# Reading a helical binder's interface on a DUF4145 domain

The target is the DUF4145 domain-containing protein from *Arsenophonus apicola*.

Target sequence: MTLPTEDMPEDVKVNYLEAASIYKKSPRGAAVLLRLALQKLCKHLGGDGDNINDDLKKLADKDILSKTLVKVADTIRITGNNAIHPGIIDDRDVDDIAIKLFDFLNIIVRQAITEPKEIKSLYDSK

Starting binder: MSLDELEKKLEKLSKKFFGGKKPKKMTKKDMKAISEIWDGFKKHNSIKGLIAFAMFLLNLVFPN

Computed backbone of the complex, before any changes:
């Protein structure tokens, strides 16, 4: 489990750290907390906070999704909206997915908050 | 593995788990593919790929 990156907003960090504390005992509980953390992060980044799939797509749209990735996003959104059954996942596999969600939160904070801050700081120091 | 190949592999997984009417059981092969695709997007620094993959992962665990 990775520590939250420094620029993670405090309300997001609370959910991140709680998820980290329980993930071995309750991988699905950790995944719930990570989803909440991501919802909050999306709101910090200009999302509505109402639908995480819509907010994630908005985050990606800044750089125009590839044709293939548009198909992925649409397939997922159609399934989610129409209650079509996704796969069955054992708790062990949820643990592996939770690890990737921890990683994803840190990557997005670095990309969307840390890097812009560092670029601005360099520019302002000239 | 190229970025285009990674994106197509993610599309295939998305169709397997979200494109049909019946639930599919996650296999060890599927979990290996998930890890390979995730690591591939990180290696390529493909933020768009990572976001699409996070959408896939969240909806795999939390169907609406």
């Amino acid at each position: 489990m990775t520590l939250p990156t420094e620029d993670m907003p405090e309300d997001v960090k609370v959910n991140y750290l709680e998820a980290a504390s329980i993930y071995k005992k309750s991988p699905r509980g950790a995944a719930v907390l990570l989803r909440l953390a991501l919802q909050k992060l999306c709101k910090h980044l200009g999302g509505d906070g109402d639908n995480i799939n819509d907010d994630l797509k908005k985050l990606a749209d800044k750089d125009i999704l590839s044709k293939t990735l548009v198909k992925v996003a649409d397939t997922i959104r159609i399934t989610g909206n129409n209650a079509i059954h996704p796969g069955i996942i054992d708790d062990r596999d949820v643990d592996d997915i939770a690890i990737k969600l921890f990683d994803f939160l840190n990557i997005i904070v670095r990309q969307a908050i840390t890097e812009p801050k560092e670029i601005k700081s360099l520019y302002d120091s000239k | 593995m190229s970025l285009d190949e990674l994106e197509k592999k993610l599309e295939k997984l998305s169709k397997k788990f979200f494109g049909g009417k019946k639930p599919k059981k996650m296999t060890k092969k599927d979990m290996k593919a998930i890890s390979e695709i995730w690591d591939g997007f990180k290696k390529h620094n493909s933020i768009k790929g990572l976001i699409a993959f996070a959408m896939f992962l969240l909806n795999l665990v939390f169907p609406n």

The structures here are computed, and so is every effect described: each is a model's estimate of interface quality, with no experiment behind it.

## The 23–26 loop and the faces of helices 2 and 3

The first candidate carries P23Y/A54V. In the starting template, binder P23 sits in the loop before helix 2 and rests against target I88, while A54, on helix 3, touches target F104. The calculation favors the pair, and both replacements are carried forward. Y23 now lies against G87 and I88, and its side chain hydrogen-bonds to the backbone of G87. V54 reaches L101 as well as F104. Larger side chains plausibly add useful contact at both sites, though the two effects cannot be separated.

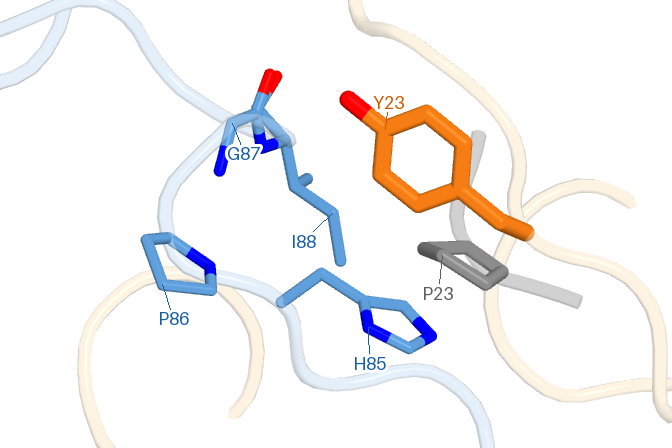
Close-up of P23Y, with the old side chain gray, the new one orange, and target residues H85, P86, G87 and I88 blue. These views use one predicted model apiece and draw its polar contacts as dashes; a bond that most other predictions lack is treated as absent in the text.

Next comes Y23P/W38F. Y23 has the contacts just described; W38, on helix 2, lies against target K100 and F104 and hydrogen-bonds to D103. This candidate scores below the template, which stays unchanged. P23 still meets I88 and now H85, but the bond to G87 is gone. F38 keeps K100 and gains contact with D103, yet loses F104 and the hydrogen bond. Phenylalanine has no polar group to replace that of tryptophan, which may account for part of the drop.

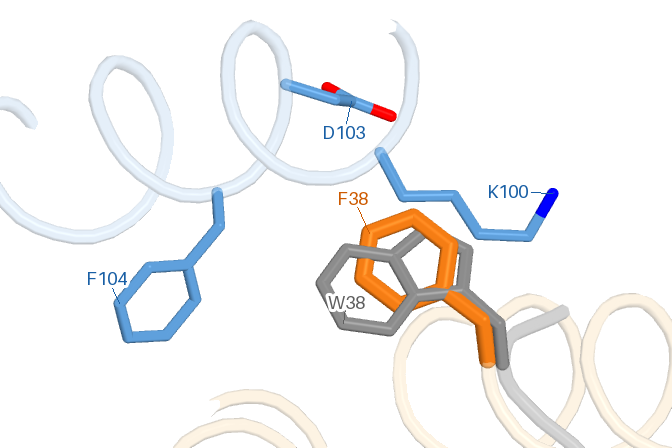
Close-up of W38F, with target residues K100, D103 and F104.

G19S/L58R pairs a loop position with one on helix 3. G19 only brushes target T75 and T79, whereas L58 sits among R35, I52 and L101. Predicted affinity falls sharply, and neither replacement is kept. S19 remains a marginal neighbor of T75. R58 still touches R35 and I52 but loses L101, and its positive charge now lies close to that of R35. This repulsion is a likely contributor, although Y23 also loses its bond to G87 and the pair is not tested apart.

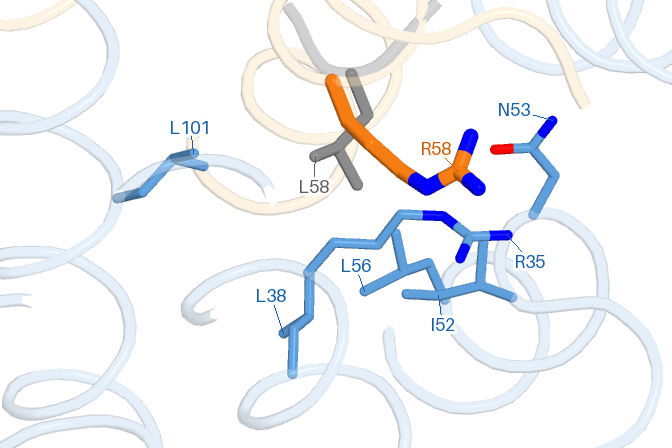
Close-up of L58R, with target residues R35, L38, I52, N53, L56 and L101.

## Helix 1 and the loop beside I88

In K15E/M26V, K15 is a helix 1 residue just within reach of target T75, and M26 is a loop residue whose backbone pairs with that of I88. The candidate outperforms the template in silico and becomes the new template. V26 keeps the backbone pairing and settles against I89. E15 stays at the margin, near K71 and T75, where a negative charge should suit the lysine better than a positive one did. The loop also shifts its contacts: the backbones of K21 and K24 gain hydrogen bonds to H85 and I88, while Y23 gives up its bond to G87.

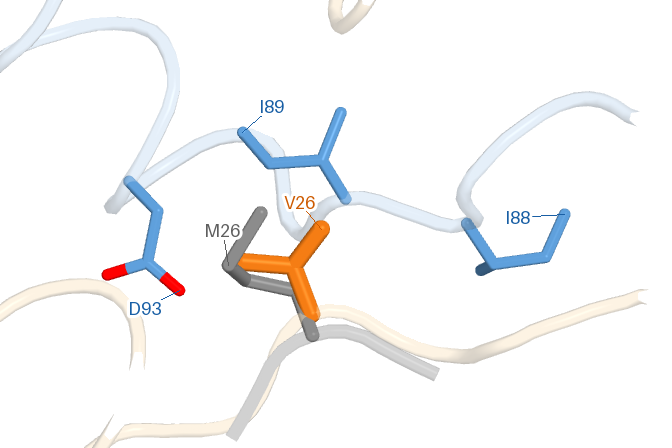
Close-up of M26V, with target residues I88, I89 and D93.

E11I/F18D/L57R changes three contact residues at once. On helix 1, E11 lies along target T68 and K71, and F18 covers I76 and T79, with its backbone hydrogen-bonded to T79. On helix 3, L57 touches I97 and K100. The trio is strongly disfavored by the calculation, so the template stands. The binder moves to a different pose, in which none of the three new residues holds a steady contact. Charge placed where F18 and L57 had offered nonpolar surface is a reasonable suspect, but the blame cannot be divided.

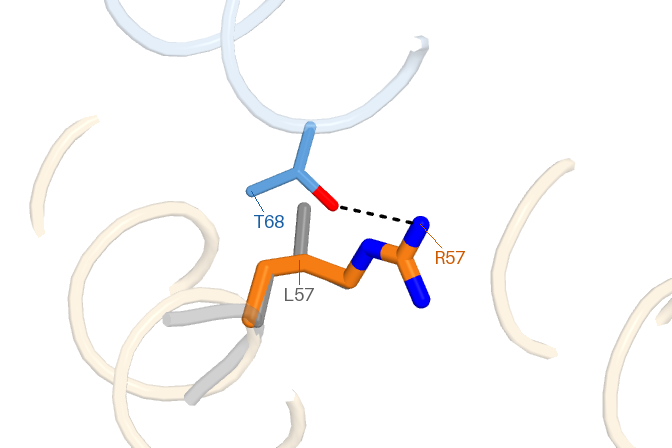
Close-up of L57R, with the old binder laid onto the new pose and target residue T68 drawn.

K24V/K25E/A52M follows. K24 pairs backbone to backbone with target I88, its neighbor K25 lies at the edge of the same residue, and A52, on helix 3, comes only marginally near L69 and V72. This candidate scores above the template, and all three replacements are carried forward. V24 preserves the backbone pairing and E25 stays peripheral. The clearest new contact is M52, which reaches L69 and A73. A longer nonpolar side chain probably helps there, though the loop changes may share the credit.

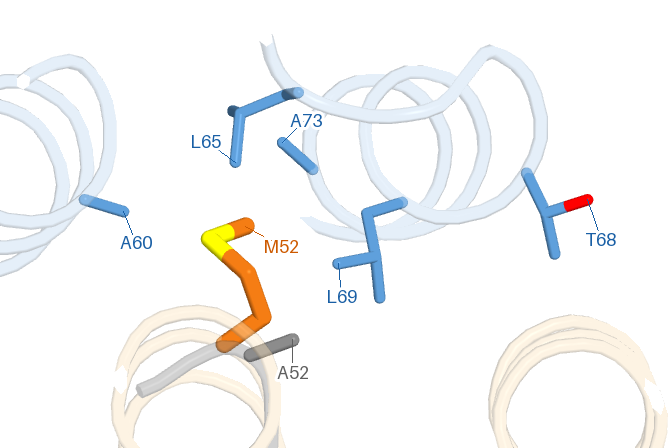
Close-up of A52M, with target residues A60, L65, T68, L69 and A73.

## Around K71 and K100

E11L/L57M works on two helices. E11 now forms a salt bridge with target K71 and also touches T68; L57 lies against I97. The candidate scores level with the template, which is retained. L11 keeps T68 and K71 and adds V72, while M57 keeps I97 and adds K100. E15, however, loses its hydrogen bond to T75. The extra nonpolar contact may roughly repay the lost polar ones.

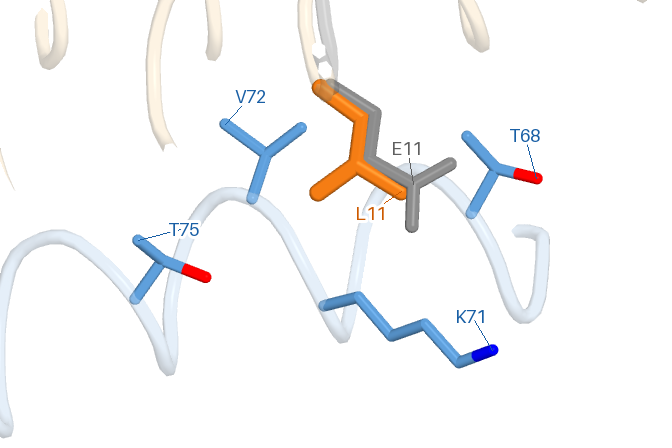
Close-up of E11L, with target residues T68, K71, V72 and T75.

Y23S/V26M returns to the loop, where Y23 rests on target I88, and V26 pairs with the backbone of I88 and covers I89. It is expected to hurt binding badly, and the template does not change. S23 merely grazes H85 and P86. M26 loses the backbone pairing and any firm hold on I89. Serine is too small to replace tyrosine's contact, but methionine is not inherently incompatible with the pairing, since the starting design had both.

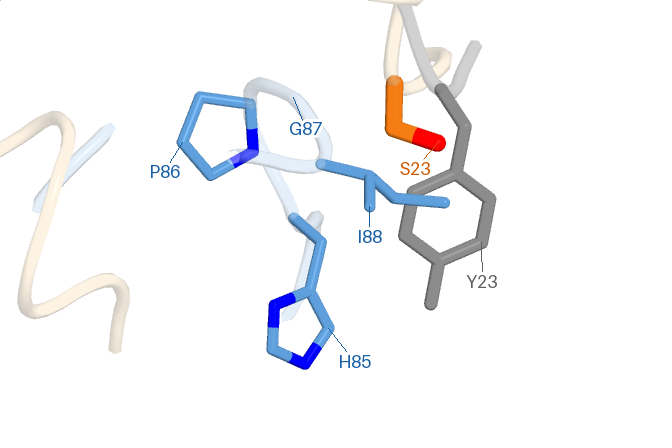
Close-up of Y23S, with target residues H85, P86, G87 and I88.

E11L/S35N combines the helix 1 leucine with a change on helix 2, where S35 hydrogen-bonds to target K100. Predicted affinity is essentially unmoved, and the template remains. L11 again meets T68, K71 and V72, and again E15 loses its bond to T75. N35 keeps the hydrogen bond to K100, as one polar side chain can often do for another.

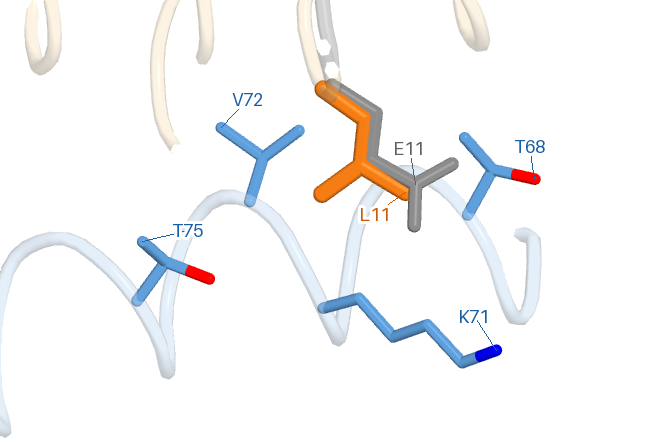
Close-up of E11L, with target residues T68, K71, V72 and T75.

S35N/L57M joins two replacements already seen in other pairs, at the positions facing K100 and I97. The calculation separates this candidate from the template by nothing meaningful, so neither is adopted. N35 keeps its hydrogen bond to K100, and M57 touches both I97 and K100, though the nearby I34 lets go of K100. Leucine and methionine are both nonpolar and similar in size, which fits the flat result.

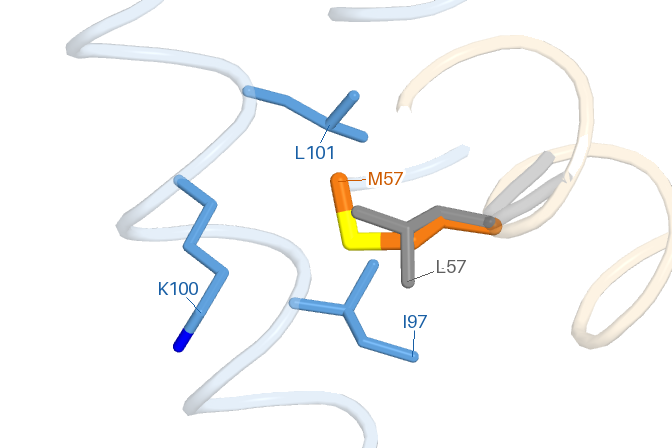
Close-up of L57M, with target residues I97, K100 and L101.

## Helix 3 and the C-terminal turn

E11D/I51L/F62L spans the interface. E11 has its salt bridge to target K71; I51 is surrounded by L56, L59, A60, F104 and I108; F62, just after helix 3, covers A31, V32 and R35. The candidate scores far below the template, which is kept. D11, one carbon shorter, retains T68 but loses K71. L51 holds only L56 and F104, while L62 keeps all three of its neighbors. The contact losses at 11 and 51 offer a likely explanation, without showing which matters more.

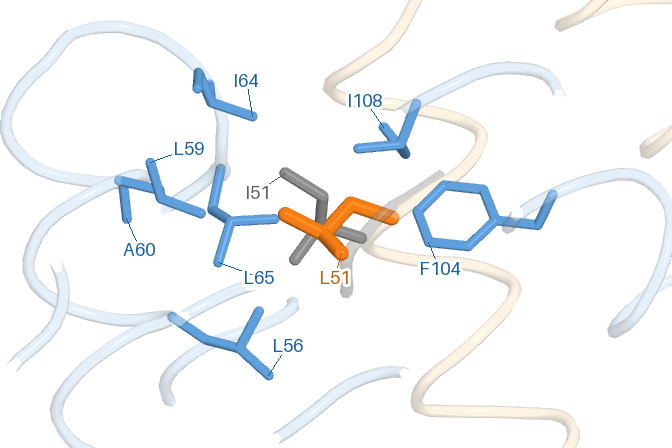
Close-up of I51L, with target residues L56, L59, A60, I64, L65, F104 and I108.

K48E/M55Q alters two more helix 3 residues. K48's side chain hydrogen-bonds to the backbone of target I64 and lies against L65 and L69; M55 contacts N53, L56, K57, A73 and I76. The result is a tie in silico, and the template stays. E48 loses the hydrogen bond and comes near the like charge of D61, though it still touches I64 and L65. Q55 keeps most of its surroundings and gains a hydrogen bond to N53, which may offset the loss at 48.

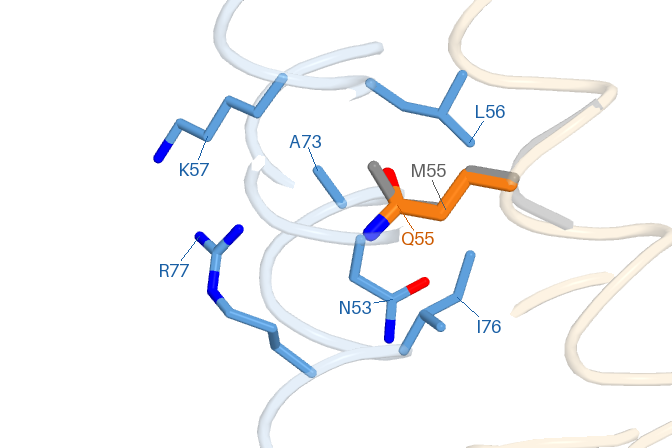
Close-up of M55Q, with target residues N53, L56, K57, A73, I76 and R77.

In S14N/F62L, S14 is a helix 1 residue at the fringe of target V72 and T75, and F62 covers A31, V32 and R35. Scores for candidate and template are indistinguishable, and nothing is carried forward. N14's side chain hydrogen-bonds to the backbone of V72 and touches I76, while E15 loses its bond to T75. L62 keeps the same three neighbors as phenylalanine, so a nonpolar side chain may be enough here, aromatic or not.

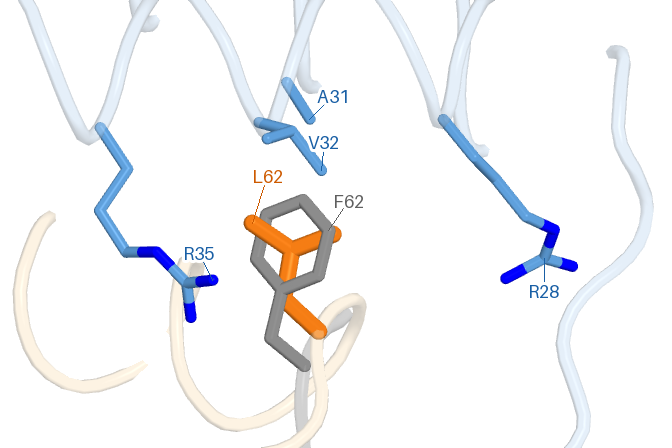
Close-up of F62L, with target residues R28, A31, V32 and R35.

## The helix 3 core and its edges

L50S/M52Q puts two polar residues on helix 3. L50 lies against target F104 and I107, and M52 against L69 and A73. Predicted affinity drops steeply, and the template is unchanged. S50 keeps F104 and hydrogen-bonds to Q111 but loses I107; Q52 exchanges both its contacts for V72. On helix 1, E7 also loses its hydrogen bond to S66. Polar side chains are probably a poor match for this nonpolar surface, and the new bond to Q111 does not make up for it.

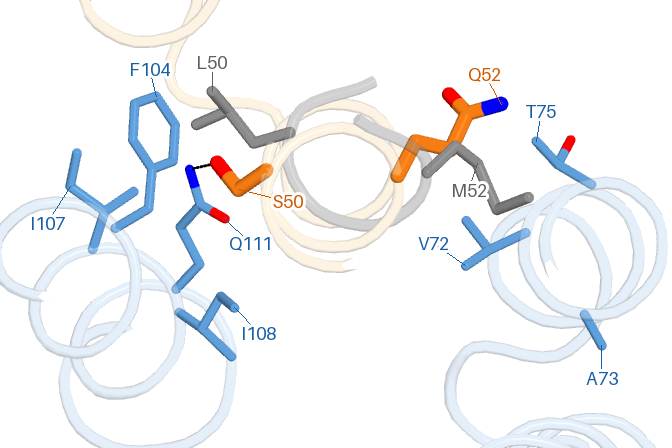
Close-up of M52Q and L50S, with target residues V72, A73, T75, F104, I107, I108 and Q111.

K8I/V54L comes next. K8 lies on helix 1 at the edge of target T68, and V54 touches L101 and F104. The candidate underperforms by a wide margin, leaving the template in place. I8 remains at the edge of T68, while L54 keeps both its contacts and adds L38. The contacts therefore do not explain the fall. Leucine may simply be too bulky for the site, but that is a guess.

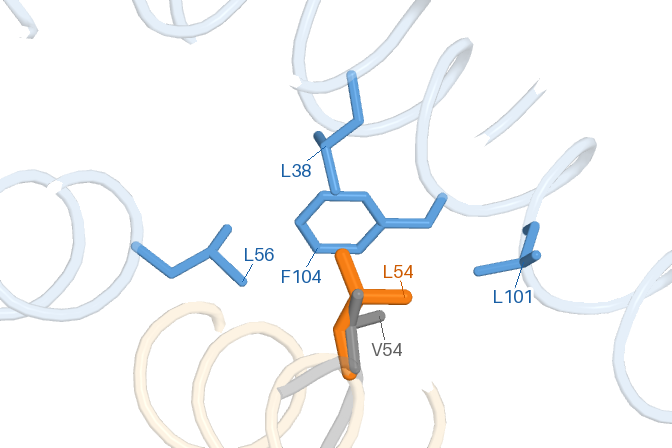
Close-up of V54L, with target residues L38, L56, L101 and F104.

K21D/Y23K/K48E changes charge at three positions. K21 sits loosely by target I84 and H85, Y23 rests on I88, and K48 binds the I64 backbone. The calculation neither favors nor disfavors the trio, and the template holds. D21 stays loosely placed, K23 only skims H85 and P86, and E48 again keeps I64 and L65 while sitting near D61. W38 regains a hydrogen bond to D103, which may compensate in part. Tyrosine at 23 is evidently not indispensable in the model.

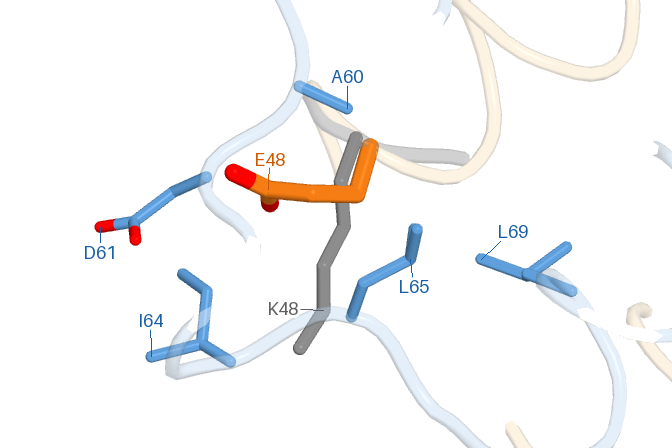
Close-up of K48E, with target residues A60, D61, I64, L65 and L69.

E7W/L60H tests either end of the binder. E7 hydrogen-bonds to target S66 and touches T68 and L69; L60, late in helix 3, skirts G87, I89 and I97. Together the replacements are expected to hurt greatly, and neither is kept. The pose shifts, leaving W7 without a steady contact, while H60 lies against I84. E15 and the backbone of F18 also lose their hydrogen bonds to T75 and T79. Tryptophan's bulk and its lack of a carboxylate may both count against it at position 7.

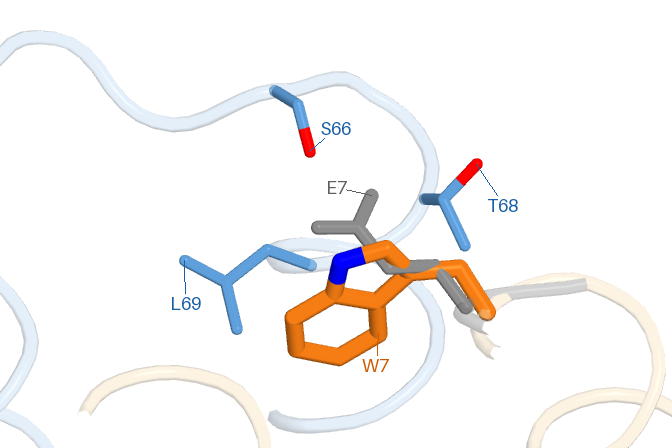
Close-up of E7W, with target residues S66, T68 and L69.

F53I/V54A concerns neighbors on helix 3: F53 has no steady target contact, and V54 touches L101 and F104. Candidate and template come out even, so the template stands. I53 still faces no target residue, and A54 keeps F104 but loses L101. That lost contact evidently costs little in the model, perhaps because the change in size is small.

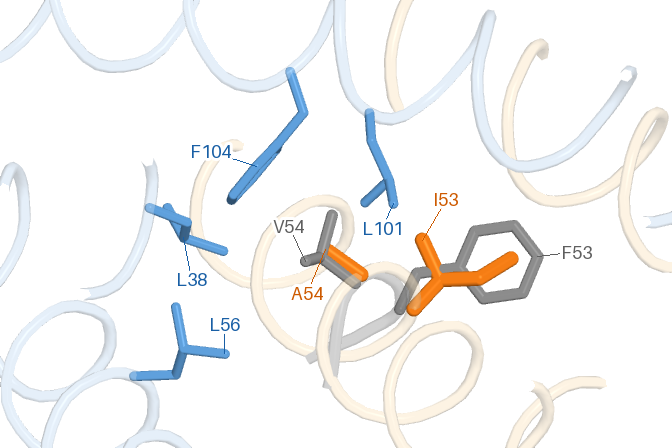
Close-up of V54A and F53I, with target residues L38, L56, L101 and F104.

## The best design

The overall best is the template set by K24V/K25E/A52M. It also carries P23Y/A54V and K15E/M26V, and its predicted affinity is far above that of the starting design.

Best design: MSLDELEKKLEKLSEKFFGGKKYVEVTKKDMKAISEIWDGFKKHNSIKGLIMFVMFLLNLVFPN

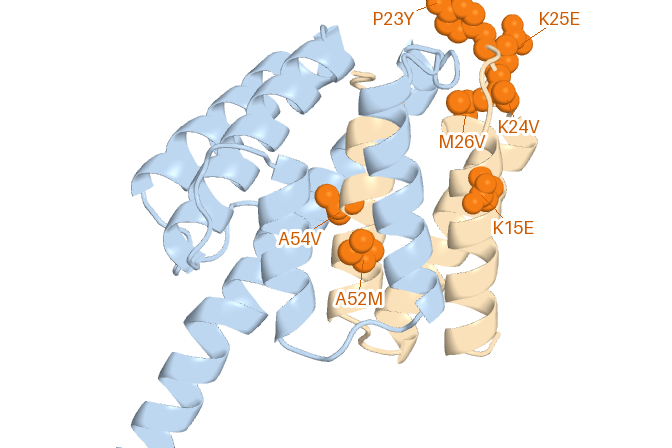
The whole final complex, with the target pale blue, the binder pale orange, and side chains that differ from the start shown as orange spheres.

## What this target wants from a binder

The predictions favor a nonpolar helix 3 set against the target's own nonpolar surface. Positions 50, 51, 52 and 58 appear to want aliphatic side chains or methionine: polar residues at 50 and 52, or arginine at 58, appear only in candidates that fall far. Isoleucine is the safer choice at 51. Position 54 accepts alanine or valine, while leucine there accompanies a large loss. Leucine and methionine are interchangeable at 57, and arginine is best avoided near K100 and R35.

The loop should keep its backbone pairing with I88, for which valine at 24 and 26 serves well. At 23, tyrosine is a good choice, but lysine is tolerated in one combination.

On helix 1, the predictions favor keeping E7, which bonds to S66, and F18, which covers I76 and T79. Position 11 takes glutamate or leucine; aspartate and isoleucine occur only in triple replacements that score far lower. On helix 2, W38 is worth keeping beside K100, D103 and F104, and either serine or asparagine can bond to K100 from position 35.

Elsewhere there is more freedom. Glutamate at 48, glutamine at 55 and leucine at 62 each appear in candidates that match the template, though always in company. Because every candidate combines replacements, these preferences are best read as leads rather than rules for single residues.